Editing a minibinder against a peptidase C39 domain

The surface this binder covers is mostly loop, with a little strand and helix, and it mixes aromatic and aliphatic side chains with charged ones. It belongs to a peptidase C39 domain-containing protein from the Parcubacteria group.

Target sequence: MKILNVKPFQETLNTGMCGLASLKMVLDFYGVSKTEKELAELCGTDAKLGTDEEGIKKAAESLGFKVEIKNNSSFEDIQSRLDKEVPIVVNWFTRGVDDFGVPDGHYSVVVGLDDVNIYLQDPEIGKLRTLEREDFLKVWFDFRGETIKPEELIIRQIIAIYK

Starting binder: MSIVEKFKEKMKKLGDMSGVNFKSDAKQIVKEMEEEGLTEEERKEILEELSDIVPENVEKYIKKQDELQ

Every structure and binding outcome here is predicted, not measured. Each step edits the parent, the best design so far, and edits carry forward only if the variant scores above it. The binder has 69 residues, so all higher residue numbers below are the target's.

Problem: In the binder's third helix, L47 rests on F100 and V58 on F141, F143 and L153, while G15 grazes I148. What do G15N, L47F and V58F do?

Solution: Computed binding drops sharply. The pose shifts, and F47 adds P103 but F58 loses F143. The rings may be too bulky for the original fit.

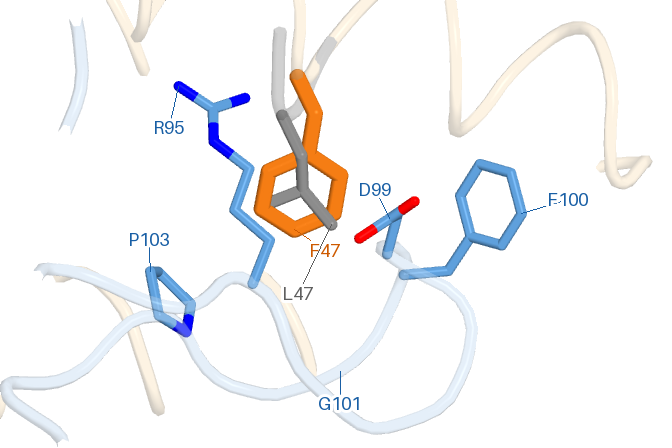
L47F beside target R95, F100 and P103, with the old side chain gray, the new one orange and target residues blue. The close-ups each come from a single predicted structure, whose polar contacts are dashed; only those that persist from model to model count as bonds in the text.

Problem: M17, in a loop, touches F143 and P150. K23, in the second helix, forms a salt bridge with D104, and V58 sits among hydrophobic residues. How do M17L, K23E and V58D fare?

Solution: The variant scores far below the parent, with no reliable pose. E23 would face acidic neighbors and D58 would bury a charge, both plausible penalties.

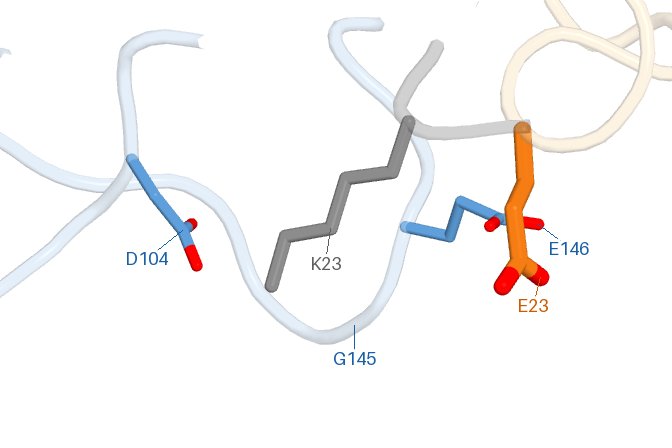
K23E laid onto the parent's pose, near target D104 and E146.

Problem: M17 lies against F143 and P150, V20 skims E146, T147 and K149, and S51 meets R95 and P103. What follows from M17Y, V20I and S51P?

Solution: Predicted binding weakens greatly. Y17 finds no stable partner, I20 stays peripheral and P51 loses P103. Proline may distort the third helix, since nearby P55 also leaves F93 and F141.

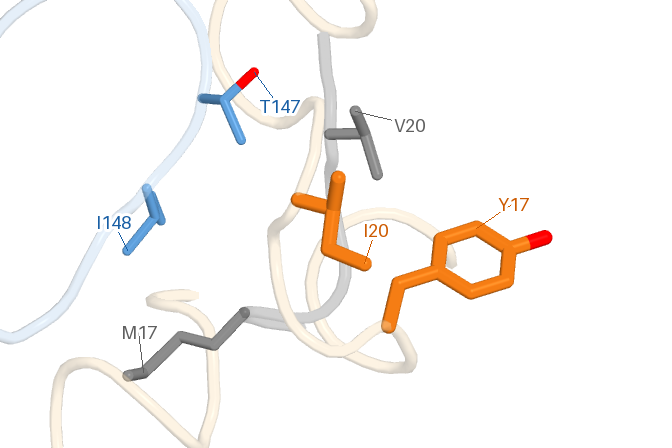
M17Y and V20I near target T147 and I148.

Problem: R43 leans on F100, E48 brushes R95, and V58 meets F141, F143 and L153. What about R43V, E48P and V58G?

Solution: Computed binding falls steeply, and the pose is uncertain. Proline and glycine probably destabilize the helix, and G58 offers no side chain for packing.

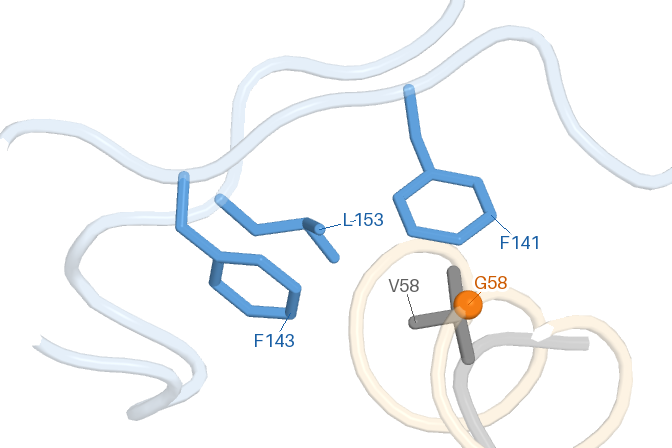
V58G laid onto the parent's pose, near target F141, F143 and L153.

Problem: F22 touches I148 and makes a backbone hydrogen bond with E146. E40 and R43 flank F100, and V54 meets F93 and F141. Where do F22L, E40D, R43Y and V54L lead?

Solution: The design scores below the parent. L22 adds F93, L54 adds F143 and I148, and Y43 keeps F100, which D40 loses. Neighboring P55 and V58 each give up a contact, so the larger L54 may displace them.

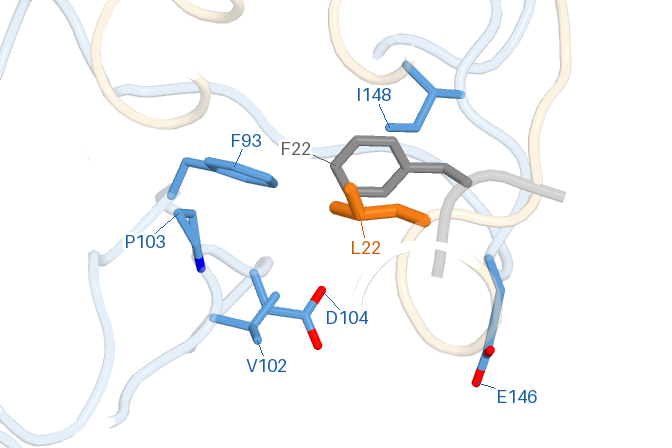
F22L among target F93, E146 and I148.

Problem: L14 barely reaches I148, V20 skims T147 and its neighbors, and K27 grazes V102. What happens with L14F, V20F and K27F?

Solution: Computed binding goes down a long way. F27 settles on V102 and F20 forms a backbone bond with I148, while E40 loses F100. These contacts do not explain so large a drop.

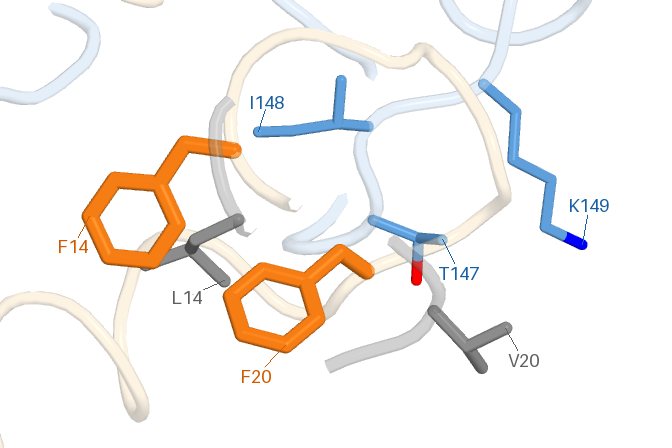
V20F and L14F near target T147, I148 and K149.

Problem: F22 bonds to the E146 backbone, K23 pairs with D104, R43 touches F100 and E48 brushes R95. What do F22I, K23P, R43A and E48D bring?

Solution: They are predicted to weaken binding greatly. D48 gains a salt bridge with R95, but the E146 backbone bond, the D104 pairing and position 43's contact all disappear. Losing the polar anchors at 22 and 23 probably matters.

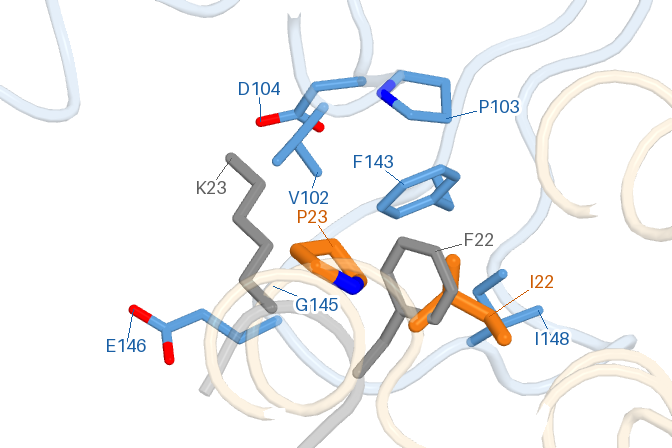
F22I and K23P near target D104, E146 and I148.

Problem: F22 rests on I148, A26 on V102 and R43 on F100, with K27 just reaching V102. How do F22W, A26T, K27P and R43M compare?

Solution: Computed binding goes down. W22 adds F93 and hydrogen bonds to D104 and the P103 backbone, while T26 and M43 keep their partners. P27 loses touch, and a proline inside the second helix may outweigh those gains.

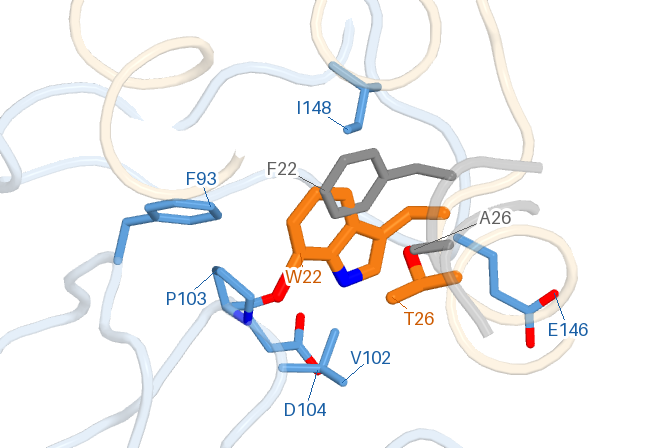
F22W and A26T beside target F93, V102, P103 and D104.

Problem: F22 engages E146 and I148, E48 grazes R95, and I62 packs against I155. What comes of F22H, E48Y and I62R?

Solution: The variant scores below the parent. H22 and Y48 make only glancing contact, and R62 leaves I155 and lies near R156. Lost hydrophobic packing and repulsion between the arginines are likely costs.

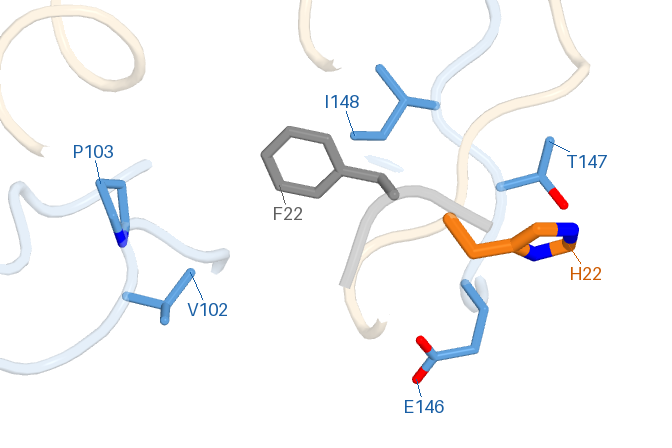
F22H near target E146, T147 and I148.

Problem: M17 covers F143 and P150, L50 touches P103, and V54 meets F93 and F141. What is the effect of M17I, L50H and V54T?

Solution: Predicted binding is much weaker, and no dependable pose emerges. H50 and T54 would bring polar groups to nonpolar partners, which may be the trouble.

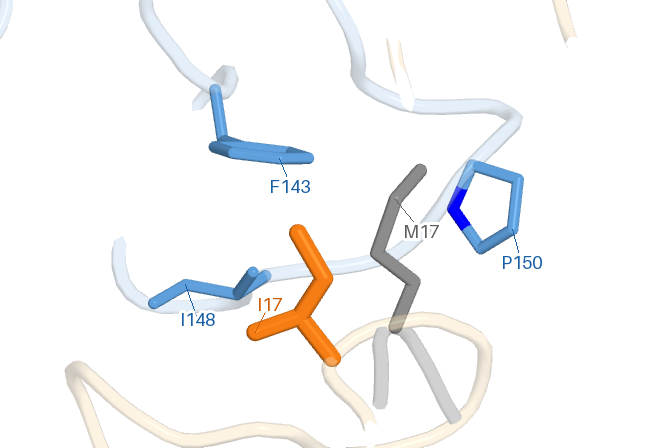
M17I near target F143, I148 and P150.

Problem: M17 contacts F143 and P150, S18 skims I148 and K149, and L47 lies on F100. How do M17F, S18H and L47I do?

Solution: The design scores below the parent. F17 and I47 keep the same partners and H18 stays marginal, so the contacts offer no clear reason.

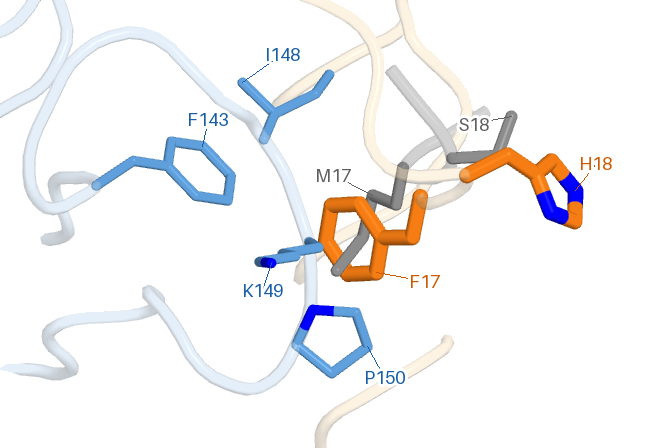
M17F and S18H near target F143, I148 and P150.

Problem: F22 holds E146 and I148, L47 covers F100, and E48 brushes R95. What happens under F22L, L47E and E48R?

Solution: Computed binding goes far down. L22 adds F93 but loses the E146 bond, E47 trades F100 for G101, and R48 sits near R95. Like charges and lost packing on F100 probably both contribute.

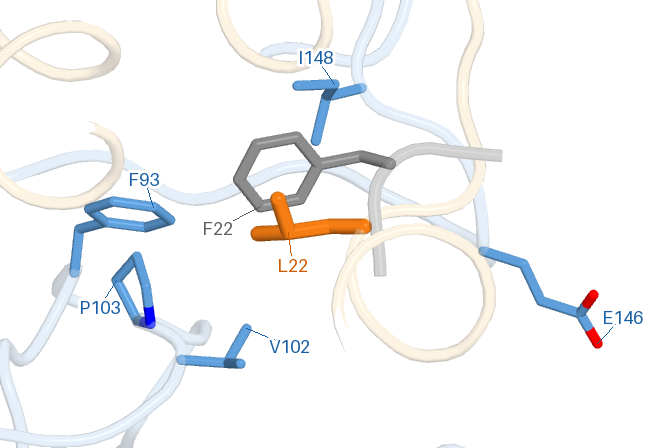
F22L beside target F93, E146 and I148.

Problem: M17 touches F143 and P150, F22 engages E146 and I148, and S51 meets R95 and P103. What do M17L, F22Y and S51A do?

Solution: Computed binding goes up, and this variant becomes the parent. Y22 keeps the old contacts, rests on P103 and hydrogen bonds to its backbone, presumably through the new hydroxyl. L17 covers F143 and I148, while A51 keeps P103 and probably suits the helix better than serine. No edit can take sole credit.

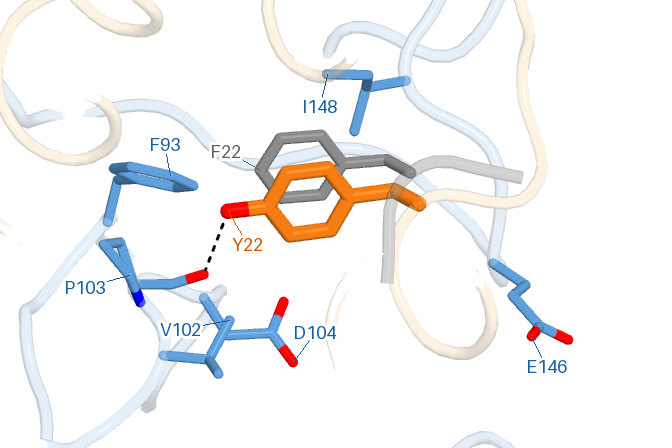
F22Y among target P103, E146 and I148.

Problem: S18 skims I148 and G19 bonds to its backbone. L50 touches P103, and V58 meets F141, F143 and L153. What about S18R, G19R, L50I and V58I?

Solution: The variant scores far below the new parent. R18 takes over the I148 bond and pairs with E151, and I50 keeps P103. However, I58 and L17 lose F143, suggesting that the added bulk disturbs packing there.

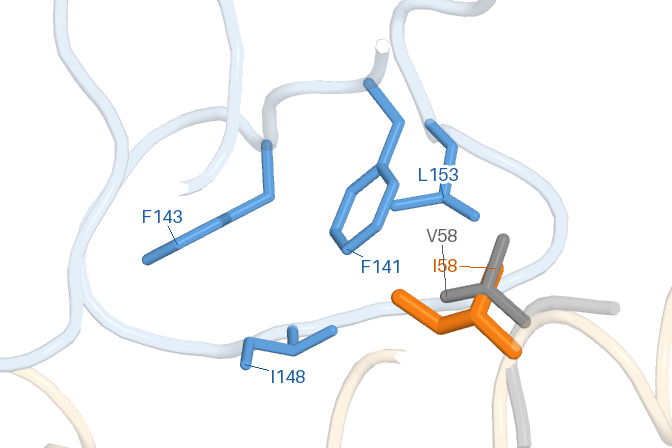
V58I near target F141, F143 and L153.

Problem: L14 grazes I148, Y22 bonds to the P103 and E146 backbones, and S24 also bonds to E146. Where do L14E, Y22F and S24N lead?

Solution: Predicted binding weakens sharply. E14 has no lasting contact and N24 keeps its bond. F22 still packs well but makes neither hydrogen bond, which fits a role for the hydroxyl without isolating it.

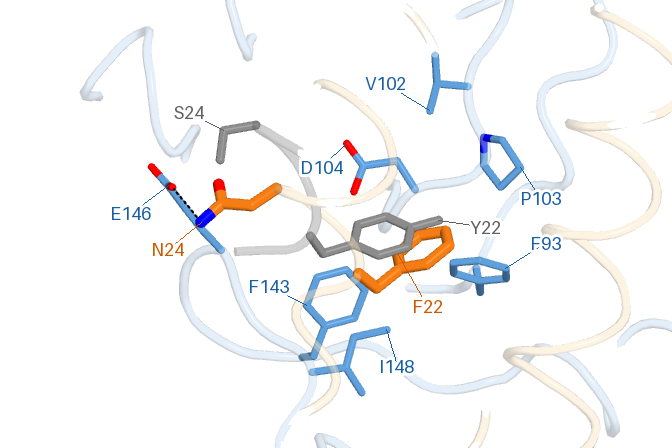
Y22F and S24N near target P103, E146 and I148.

Problem: Y22 spans P103 and I148, while E40 and K44 lean on F100. How do Y22A, E40H and K44E fare?

Solution: Computed binding drops steeply. H40 bonds to D99, and E44 pairs with R95 but lies near acidic D99. A22 hardly reaches the target, so the missing ring is a likely cost.

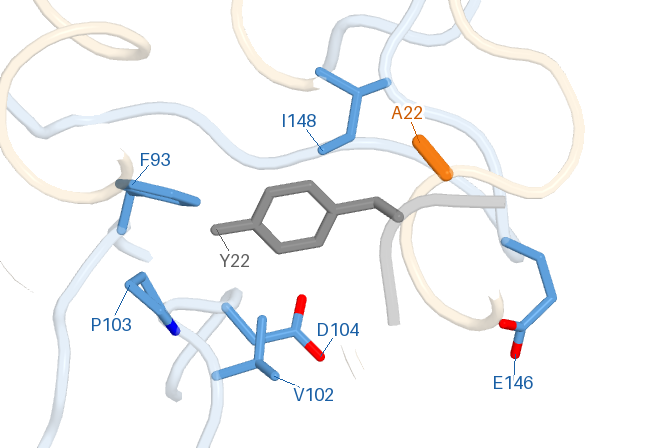
Y22A near target P103, E146 and I148.

Problem: V20 skims E146 and T147, L47 covers F100 and V102, and L50 touches P103. What follows from V20P, L47H and L50F?

Solution: The design scores below the parent. H47 bonds to the backbones of R95, D99 and G101, and F50 keeps P103. Next to P20, G19 loses its I148 bond, so proline may misalign the loop.

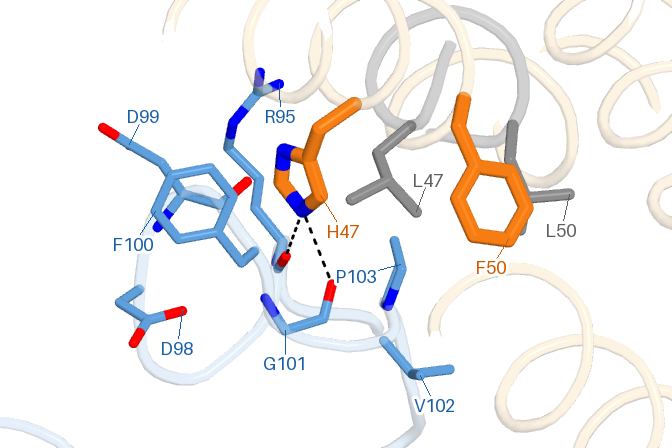
L47H and L50F near target R95, D99, G101 and P103.

Problem: L17 covers F143 and I148, V20 skims T147, Y22 bonds to P103 and E146, and E48 pairs with R95. What do L17Q, V20L, Y22L and E48D bring?

Solution: They are predicted to weaken binding greatly. D48 keeps the salt bridge and L20 stays peripheral, but Q17 disengages and L22 retains only I148. Losing hydrophobic cover and hydrogen bonds together probably loosens this region.

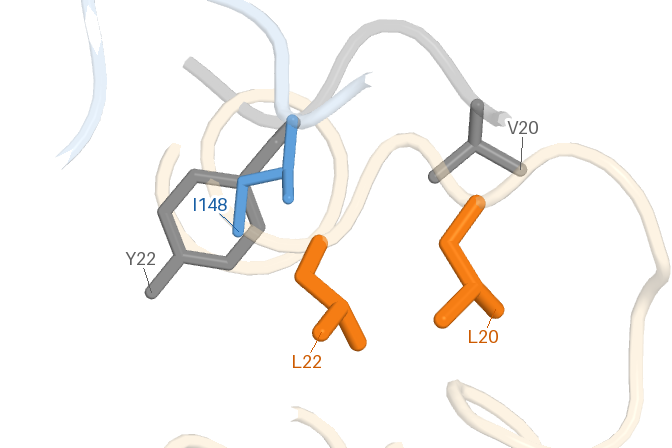
Y22L and V20L near target I148.

Problem: S18 skims I148, K23 pairs with D104, A26 touches V102, and P55 meets F93, V139 and F141. What comes of S18G, K23R, A26T and P55I?

Solution: The variant scores above the parent, and its edits are kept. R23 bridges both D104 and D142, touches F143 and bonds to the G145 and E146 backbones. G18 takes over the I148 backbone bond, and T26 keeps V102. I55 trades F141 for R95 and K138. Arginine's broad charged tip and a helix freed of proline are plausible reasons, though neither is tested alone.

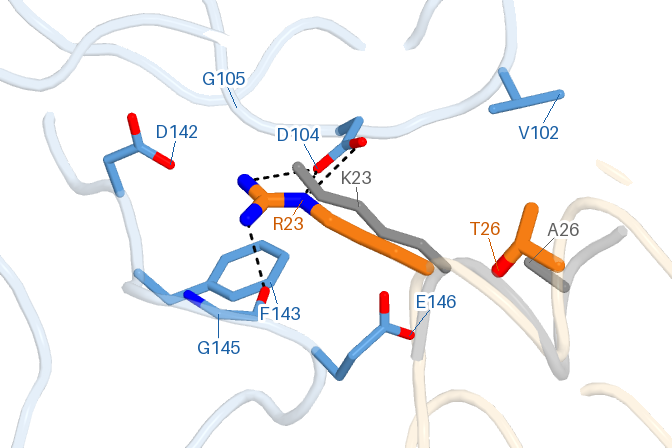
K23R and A26T near target V102, D104, D142 and E146.

That variant is the best overall. It carries M17L, S18G, F22Y, K23R, A26T, S51A and P55I, has a confidently predicted interface, and scores far above the start.

Final binder: MSIVEKFKEKMKKLGDLGGVNYRSDTKQIVKEMEEEGLTEEERKEILEELADIVIENVEKYIKKQDELQ

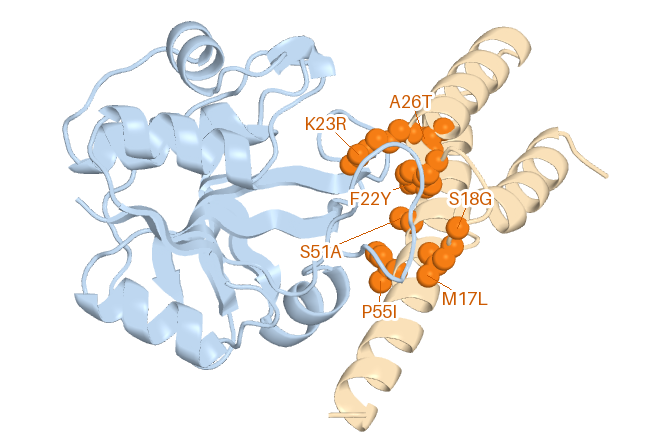
The final complex, with the target pale blue, the binder pale orange and the changed side chains as orange spheres.

Since edits always come in groups, these preferences are inferences. The predictions favor a binder whose loop and second helix hydrogen bond along target E146 to I148, through positions 18 and 20 to 24. They favor tyrosine at 22, packing among F93, P103, F143 and I148 while bonding to the P103 backbone, and arginine at 23 for the acidic pair D104 and D142.

Elsewhere they favor aliphatic side chains: leucine at 17 against I148 and P150, leucines at 47 and 50 and alanine at 51 around P103, valines at 54 and 58 against F141, and isoleucines at 55 and 62 against V139 and I155, respectively. They disfavor new prolines in the helices, polar groups at these hydrophobic positions, extra bulk at 58, an acid at 23, and positive charges facing R95 or R156.